# Mutating a minibinder against S100 beta

The target is S100 calcium binding protein, beta (neural), from Percomorphaceae.

Target sequence: MTDLQSSMSTFIAVFQKYSGREGDKHKLKKSELKELLQDELPDLMEHVRDPAALDSLMESLDADGDAECDFQEFMTLVSMVTVCCHQFFQHEDE

Starting binder: MTKEELLRLLEEYMDELEEVAREYVSPNDPEYAAIRFIFEIKYGSVLDADLSDEELEREGRIVRRAMRRAVERLKRRRNQ

A model of the two together, with the target as the first chain:
């Protein structure tokens, strides 16, 4: 299994780890998504000084107001966060 | 640049990002929300760090580039 395949499998496994706790096992409740971010991204989350910032992020992901996040919405978040992190760690202009 | 100047720059950029989002997409846009969230994390990271003058200058250059790219991304999405 290549590193990319392993990474993709890990995204699926992490989503299922938290979505399988309550209710619809194919969707994340806002509370489950918050737990996922706090538990799986602790190094990033330790720098969040305003607790409202996470709540605002989760509200924007719930465009239809159903209080749940499917796997596609989860991967959209992961993609956006990863791109932003990549941009903050580039050193090409030196 | 000083730590205080870098923190102020980040605050100004987050205000500007909100203005750009309102103009080109929406204040509830998920890409804007993700970008804003990461800028908030960067702010906290700088606040918590003990950075040298050289590291602060490097961070300032990184932050300015990230802001330019963020604004470009939001403006590109305005019609879709």
């Amino acid at each position: 299994m290549t590193d990319l395949q392993s990474s993709m499998s890990t995204f699926i496994a992490v989503f299922q780890k938290y979505s399988g706790r309550e209710g619809d096992k194919h969707k994340l409740k806002k509370s489950e998504l918050k737990e996922l971010l706090q538990d799986e991204l602790p190094d990033l989350m330790e720098h969040v000084r305003d607790p409202a910032a996470l709540d605002s992020l989760m509200e924007s992901l719930d465009a239809d107001g159903d209080a749940e996040c499917d796997f596609q919405e989860f991967m959209t978040l992961v993609s956006m966060v990863t791109v932003c992190c990549h941009q903050f760690f580039q050193h090409e202009d030196e | 640049m000083t730590k205080e100047e870098l923190l102020r720059l980040l605050e100004e950029y987050m205000d500007e990002l909100e203005e750009v989002a309102r103009e080109y997409v929406s204040p509830n846009d998920p890409e804007y929300a993700a970008i804003r969230f990461i800028f908030e994390i960067k702010y906290g990271s700088v606040l918590d760090a003990d950075l040298s003058d050289e590291e602060l200058e490097r961070e300032g250059r990184i932050v300015r580039r990230a802001m330019r790219r963020a604004v470009e991304r939001l403006k590109r999405r305005r019609n879709q």

Nothing here comes from an assay: all structures and effects on binding are a model's predictions.

## 1. p.Ser45Ala and p.Leu47Glu

In helix 2 of the starting binder, the first reference, Ser45 rests against target His47 and Leu47 against target Arg49. Is binding tighter, looser or the same with these mutations?

Prediction: About the same. Ala45 keeps the histidine contact, and Glu47 forms a salt bridge with the arginine. Exposed salt bridges often add little, which may apply here. The reference stays.

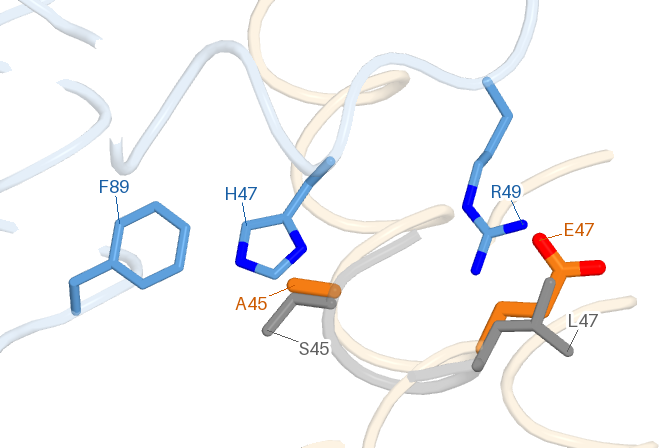
p.Ser45Ala and p.Leu47Glu beside target His47, Arg49 and Phe89, with old side chains gray, new ones orange and target residues blue. Here and below, any dashes link polar atoms that lie close in one sampled model; the discussion ignores those that don't recur across predictions.

## 2. p.Ile41Ala

Binder Ile41, in helix 2, touches target Leu44 and Val48. Should you worry that shortening it harms binding?

Prediction: No, binding seems unaffected. Ala41 retains only target Leu44, which binder Phe37 and Ile38 now also reach, perhaps compensating. The mutation is not kept.

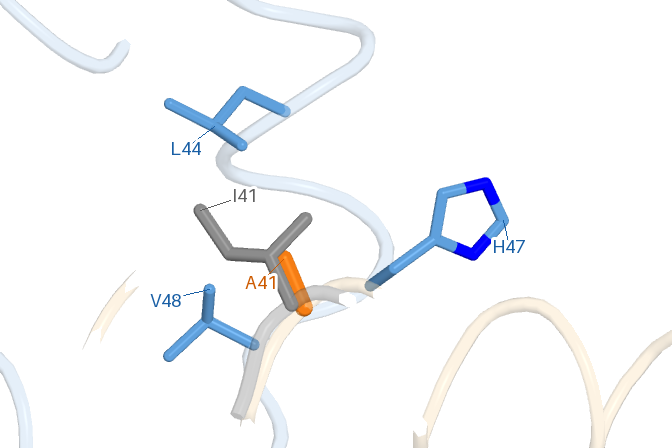
p.Ile41Ala beside target Leu44, His47 and Val48.

## 3. p.Gly44Ser and p.Arg73Val

Binder Gly44 (helix 2) grazes target His47 and Arg49, while binder Arg73 (helix 3) grazes target Val83 and Gln87. What is the consequence for binding?

Prediction: Greatly reduced binding, so the reference stands. No reliable bound position emerges. Position 44 may lack room for a side chain, but either mutation could be responsible.

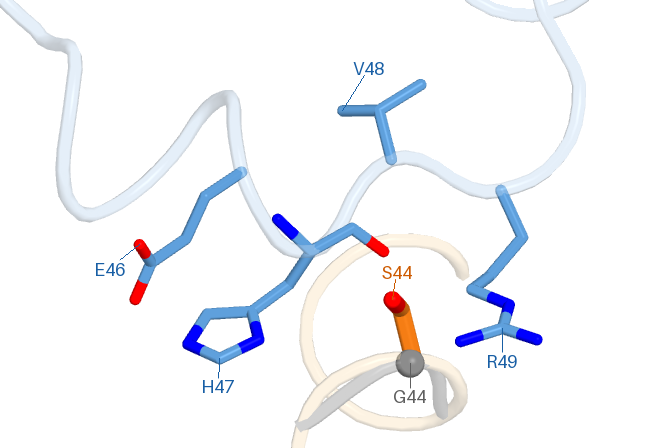
p.Gly44Ser, overlaid on the reference pose, beside target Glu46, His47, Val48 and Arg49.

## 4. p.Ile62Trp and p.Arg69Leu

In binder helix 3, Ile62 lies against target Phe88 and His91, and Arg69 against target Gln87. Does this variant become less sticky toward the target?

Prediction: Yes, less sticky, and it is dropped. Its placement on the target is uncertain, so crowding by the bulky tryptophan is only a guess.

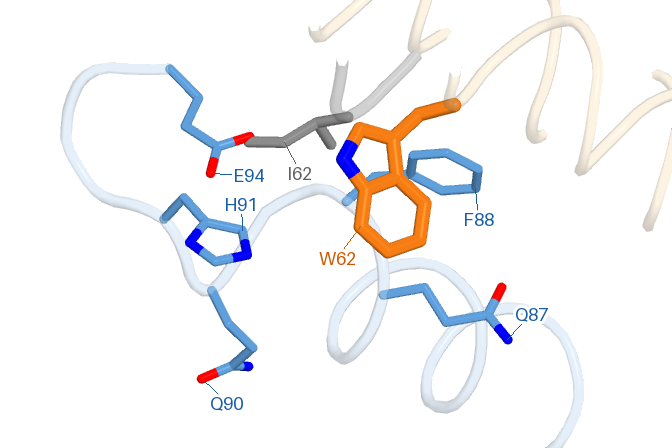
p.Ile62Trp beside target Gln87, Phe88, Gln90 and His91.

## 5. p.Pro30Gln and p.Lys42Leu

In binder helix 2, Pro30 brushes target Ser60, Leu61 and Met80, and Lys42 leans on target Phe88. What is your verdict: tighter, looser or the same?

Prediction: Looser, so neither mutation is kept. Gln30 hydrogen-bonds to the backbone of target Ser60, and Leu42 shifts to target Phe89. However, binder Ile62 loses target Phe88 and binder Arg69 loses target Gln87, which may outweigh the gains.

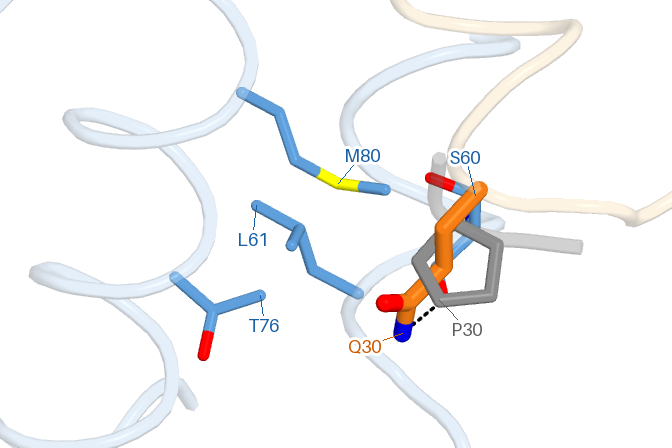
p.Pro30Gln beside target Ser60, Leu61, Thr76 and Met80.

## 6. p.Ile38Val

Binder Ile38, in helix 2, meets target Val81, Cys84 and Phe88. Is trimming it by one carbon cause for concern?

Prediction: No, binding looks much the same. Valine reaches the same hydrophobic residues, so the extra carbon seems dispensable. The reference keeps isoleucine.

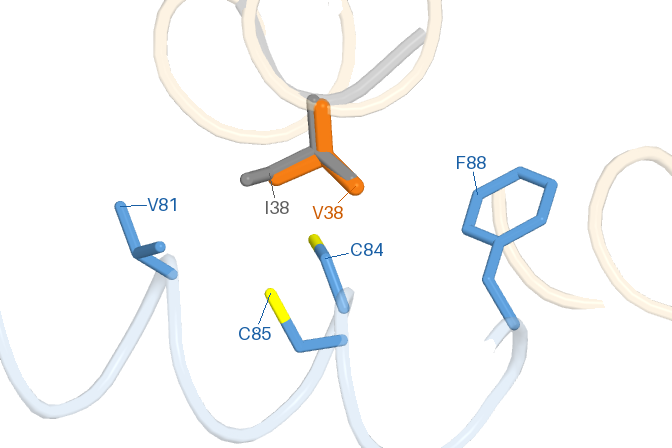
p.Ile38Val beside target Val81, Cys84, Cys85 and Phe88.

## 7. p.Ala33Asn and p.Glu40Asp

In binder helix 2, Ala33 contacts target Leu57, while Glu40 hardly reaches target His47. How would you sum up the effect on binding?

Prediction: Enhanced binding, and this variant becomes the reference. Asn33 adds target Ser56. Asp40 nestles against target Arg49 and Asp50, hydrogen-bonding to their backbone. The shorter acid may fit this loop better, though neither mutation is tried alone.

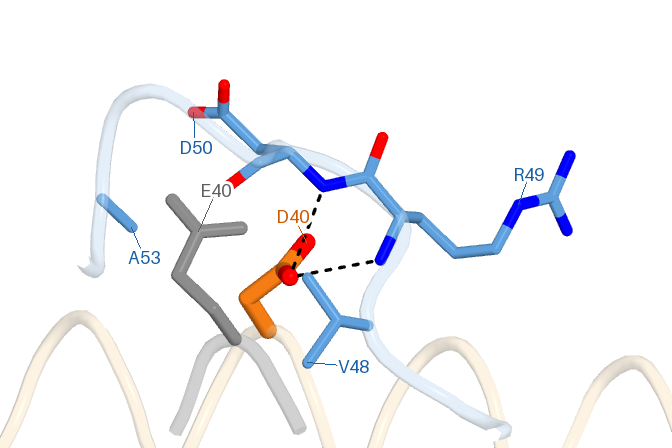
p.Glu40Asp beside target Val48, Arg49, Asp50 and Ala53.

## 8. p.Arg36Met

Binder Arg36, in helix 2, forms a salt bridge with target Asp50. Is the binder less sticky with methionine there?

Prediction: No, about equally sticky. Met36 makes no steady target contact. The bridge may be worth little, or new contacts with target Ser60 and Phe89 may offset its loss. The reference is unchanged.

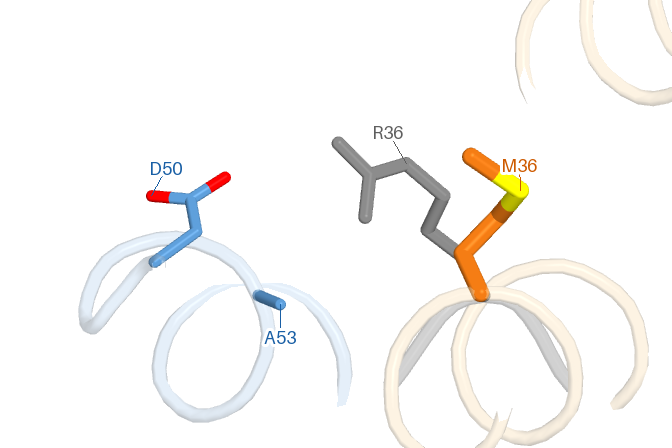
p.Arg36Met beside target Asp50 and Ala53.

## 9. p.Phe37Thr and p.Gly44Gln

In binder helix 2, Phe37 sits among target Val48, Ala53, Leu54, Leu57 and Val81, and Gly44 skims target His47 and Arg49. Tighter, looser or the same?

Prediction: Much looser, with no dependable bound arrangement. Small, polar threonine probably cannot fill the hydrophobic pocket, and glutamine may crowd the target's loop. Their effects cannot be separated, and both are discarded.

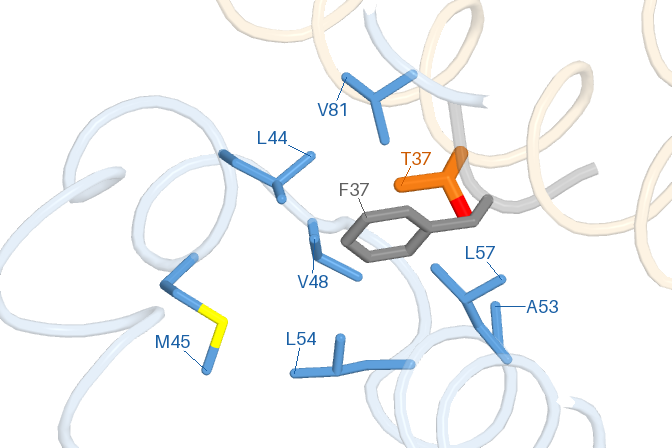
p.Phe37Thr beside target Leu44, Met45, Val48, Ala53, Leu54, Leu57 and Val81.

## 10. p.Asp48Pro and p.Arg69Asn

Binder Asp48 (helix 2) hydrogen-bonds to target His47, and binder Arg69 (helix 3) touches target Gln87. Should you fear for binding?

Prediction: Yes, it is expected to worsen sharply. Pro48 makes no lasting contact, Asn69 scarcely reaches target Gln87, and binder Arg36 loses its salt bridge. Proline might distort the helix, though its share is unknown. The reference stays.

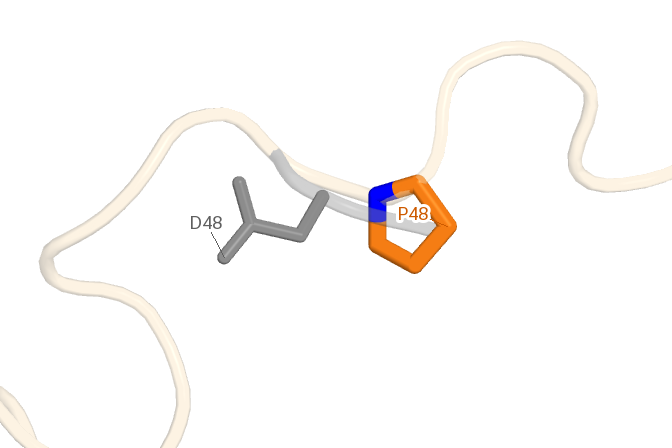
p.Asp48Pro, with the old binder overlaid on the new pose and no target residue near enough to draw.

## 11. p.Ser45Asn and p.Ala66Leu

Binder Ser45 (helix 2) contacts target His47, and binder Ala66 (helix 3) contacts target Phe88. What does enlarging both do to binding?

Prediction: It reduces binding, so the pair is dropped. Asn45 hydrogen-bonds to the histidine and Leu66 adds target Gln87, but binder Ile62 and Arg69 lose the same contacts as in variant 5. Leucine may push helix 3 away.

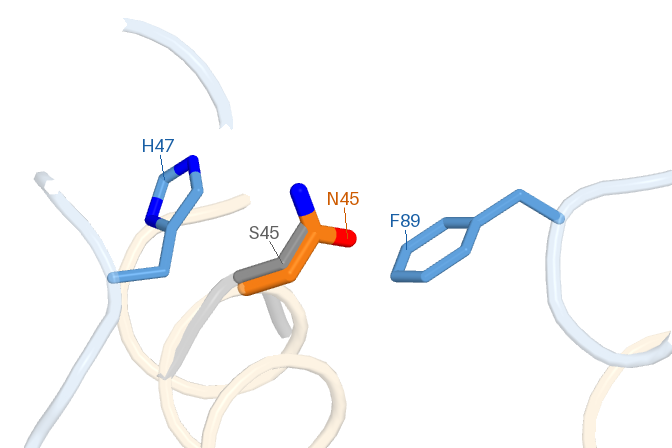
p.Ser45Asn beside target His47 and Phe89.

## 12. p.Ile38Ala and p.Asp40Glu

In binder helix 2, Ile38 touches target Cys84 and Phe88, and Asp40 hydrogen-bonds to the backbone of target Arg49 and Asp50. Does the binder lose stickiness?

Prediction: Yes, a great deal. Ala38 keeps both partners but probably fills less space. Glu40 loses the backbone bonds and puts its negative charge near target Asp50, suggesting repulsion. Either could contribute, and neither is kept.

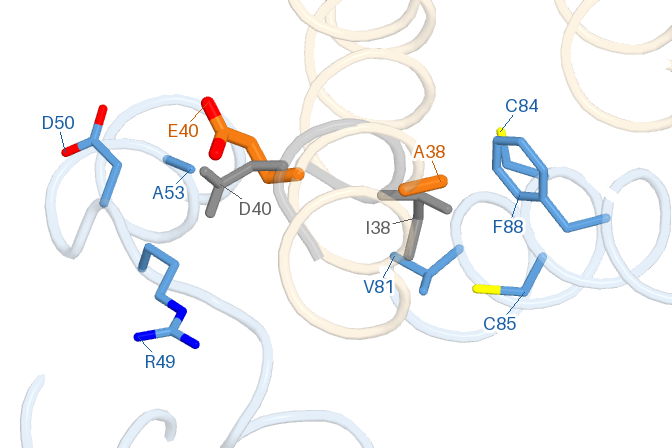
p.Asp40Glu and p.Ile38Ala beside target Arg49, Asp50, Cys84 and Phe88.

## 13. p.Arg36Tyr and p.Ile38Val

In binder helix 2, Arg36 pairs with target Asp50, and Ile38 rests on target Cys84 and Phe88. Would you call this variant tighter, looser or the same?

Prediction: Tighter, making it the reference. Tyr36 hydrogen-bonds to target Asp50 and touches target Ala53, while Val38 adds target Val81 and Cys85. Valine alone is neutral in variant 6, which points toward tyrosine, although the surrounding sequence now differs.

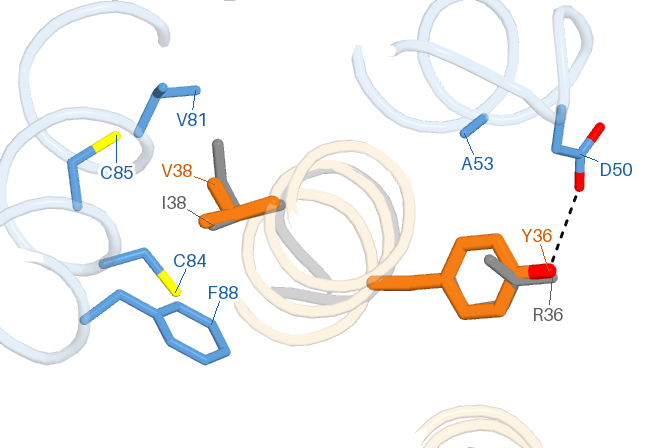
p.Ile38Val and p.Arg36Tyr beside target Asp50, Ala53, Val81, Cys84, Cys85 and Phe88.

## 14. p.Phe39Leu

Binder Phe39, in helix 2, lies against target Phe88. Should removing the binder's ring worry you?

Prediction: No, binding should improve, and this becomes the reference. Leu39 keeps the contact, and binder Lys42 trades packing against target Phe88 for a hydrogen bond to its backbone. Binder Ile41 gains target Phe89, and binder Ile62 gains target Gln90. The smaller leucine may let its neighbours settle closer.

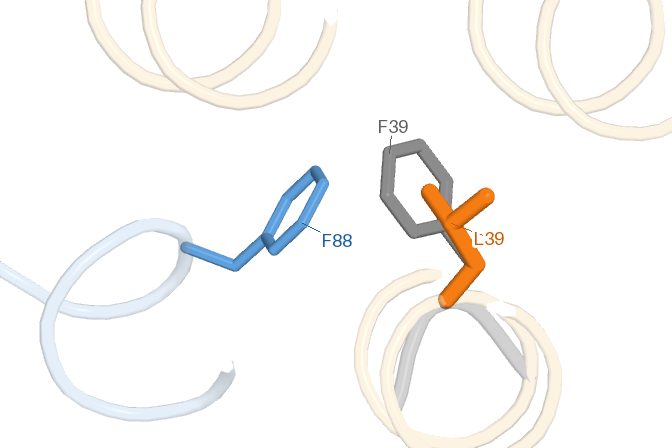
p.Phe39Leu beside target Phe88.

## 15. p.Ile35Val and p.Arg69Leu

Binder Ile35 (helix 2) touches target Cys84, and binder Arg69 (helix 3) now hydrogen-bonds to target Gln87. In brief, what happens to binding?

Prediction: It is essentially unaltered, so the reference holds. Val35 adds target Phe88, and Leu69 rests against the glutamine, so packing may replace the lost hydrogen bond. This tolerance of Leu69 casts suspicion on Trp62 in variant 4.

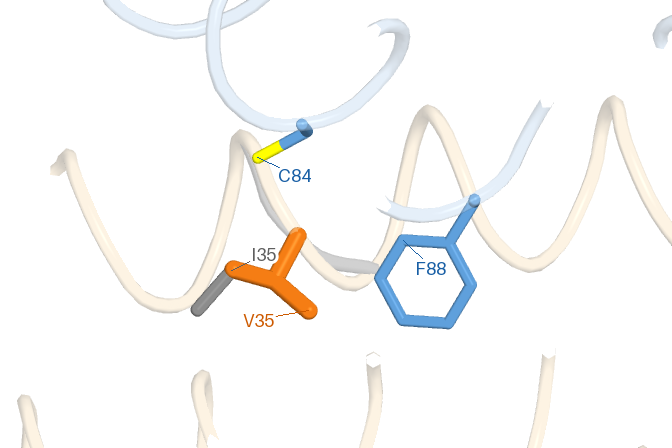
p.Ile35Val beside target Cys84 and Phe88.

## 16. p.Asn33Val and p.Arg69Ser

Binder Asn33 (helix 2) touches target Leu57 and hydrogen-bonds to target Ser60 and the backbone of target Ser56. Binder Arg69 (helix 3) hydrogen-bonds to target Gln87. Is this variant less sticky?

Prediction: Yes, less sticky, and it is set aside. Val33 keeps its neighbours but not the hydrogen bonds, and Ser69 only grazes the glutamine. Lost polar contacts at either site could explain the decline.

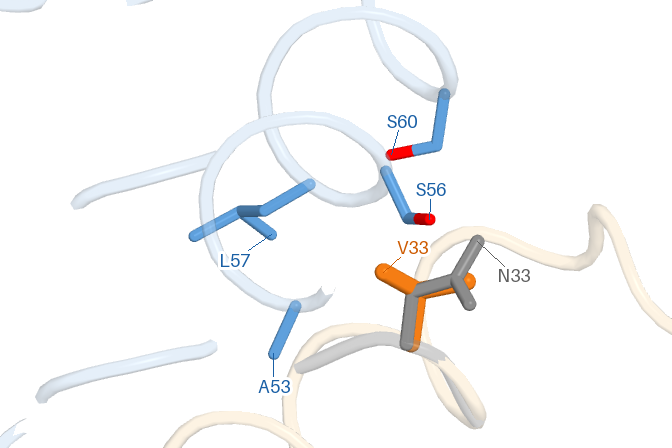
p.Asn33Val beside target Ala53, Ser56, Leu57 and Ser60.

## What this target wants from a binder

Variant 14 is the best overall and is predicted to bind far better than the start. It carries p.Ala33Asn, p.Arg36Tyr, p.Ile38Val, p.Phe39Leu and p.Glu40Asp.

Final binder: MTKEELLRLLEEYMDELEEVAREYVSPNDPEYNAIYFVLDIKYGSVLDADLSDEELEREGRIVRRAMRRAVERLKRRRNQ

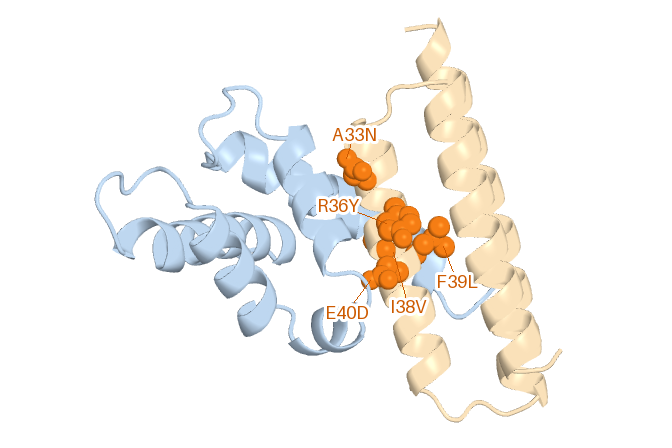
The final complex, with the target pale blue, the binder pale orange and mutated side chains as orange spheres.

The predictions favor a hydrophobic face on binder helix 2. Phe37 sits against target Met45, Ala53, Leu54 and Val81, valine or isoleucine at 38 covers target Cys84 and Phe88, and leucine outperforms phenylalanine at 39. Position 41 tolerates alanine.

Around this face, they favor hydrogen-bonding binder side chains: Asn33 for target Ser56 and Ser60, Tyr36 for target Asp50, the short Asp40 for the neighbouring loop backbone, and Asp48 for target His47. Helix 3 appears to support the interface through Ile62 and a small Ala66 beside target Phe88.

They caution against a side chain at binder position 44, extra bulk at 62 or 66, threonine at 37, proline at 48, and the pairs Ala38 with Glu40, Gln30 with Leu42, and Val33 with Ser69. Each warning comes from paired mutations, so individual blame remains an inference.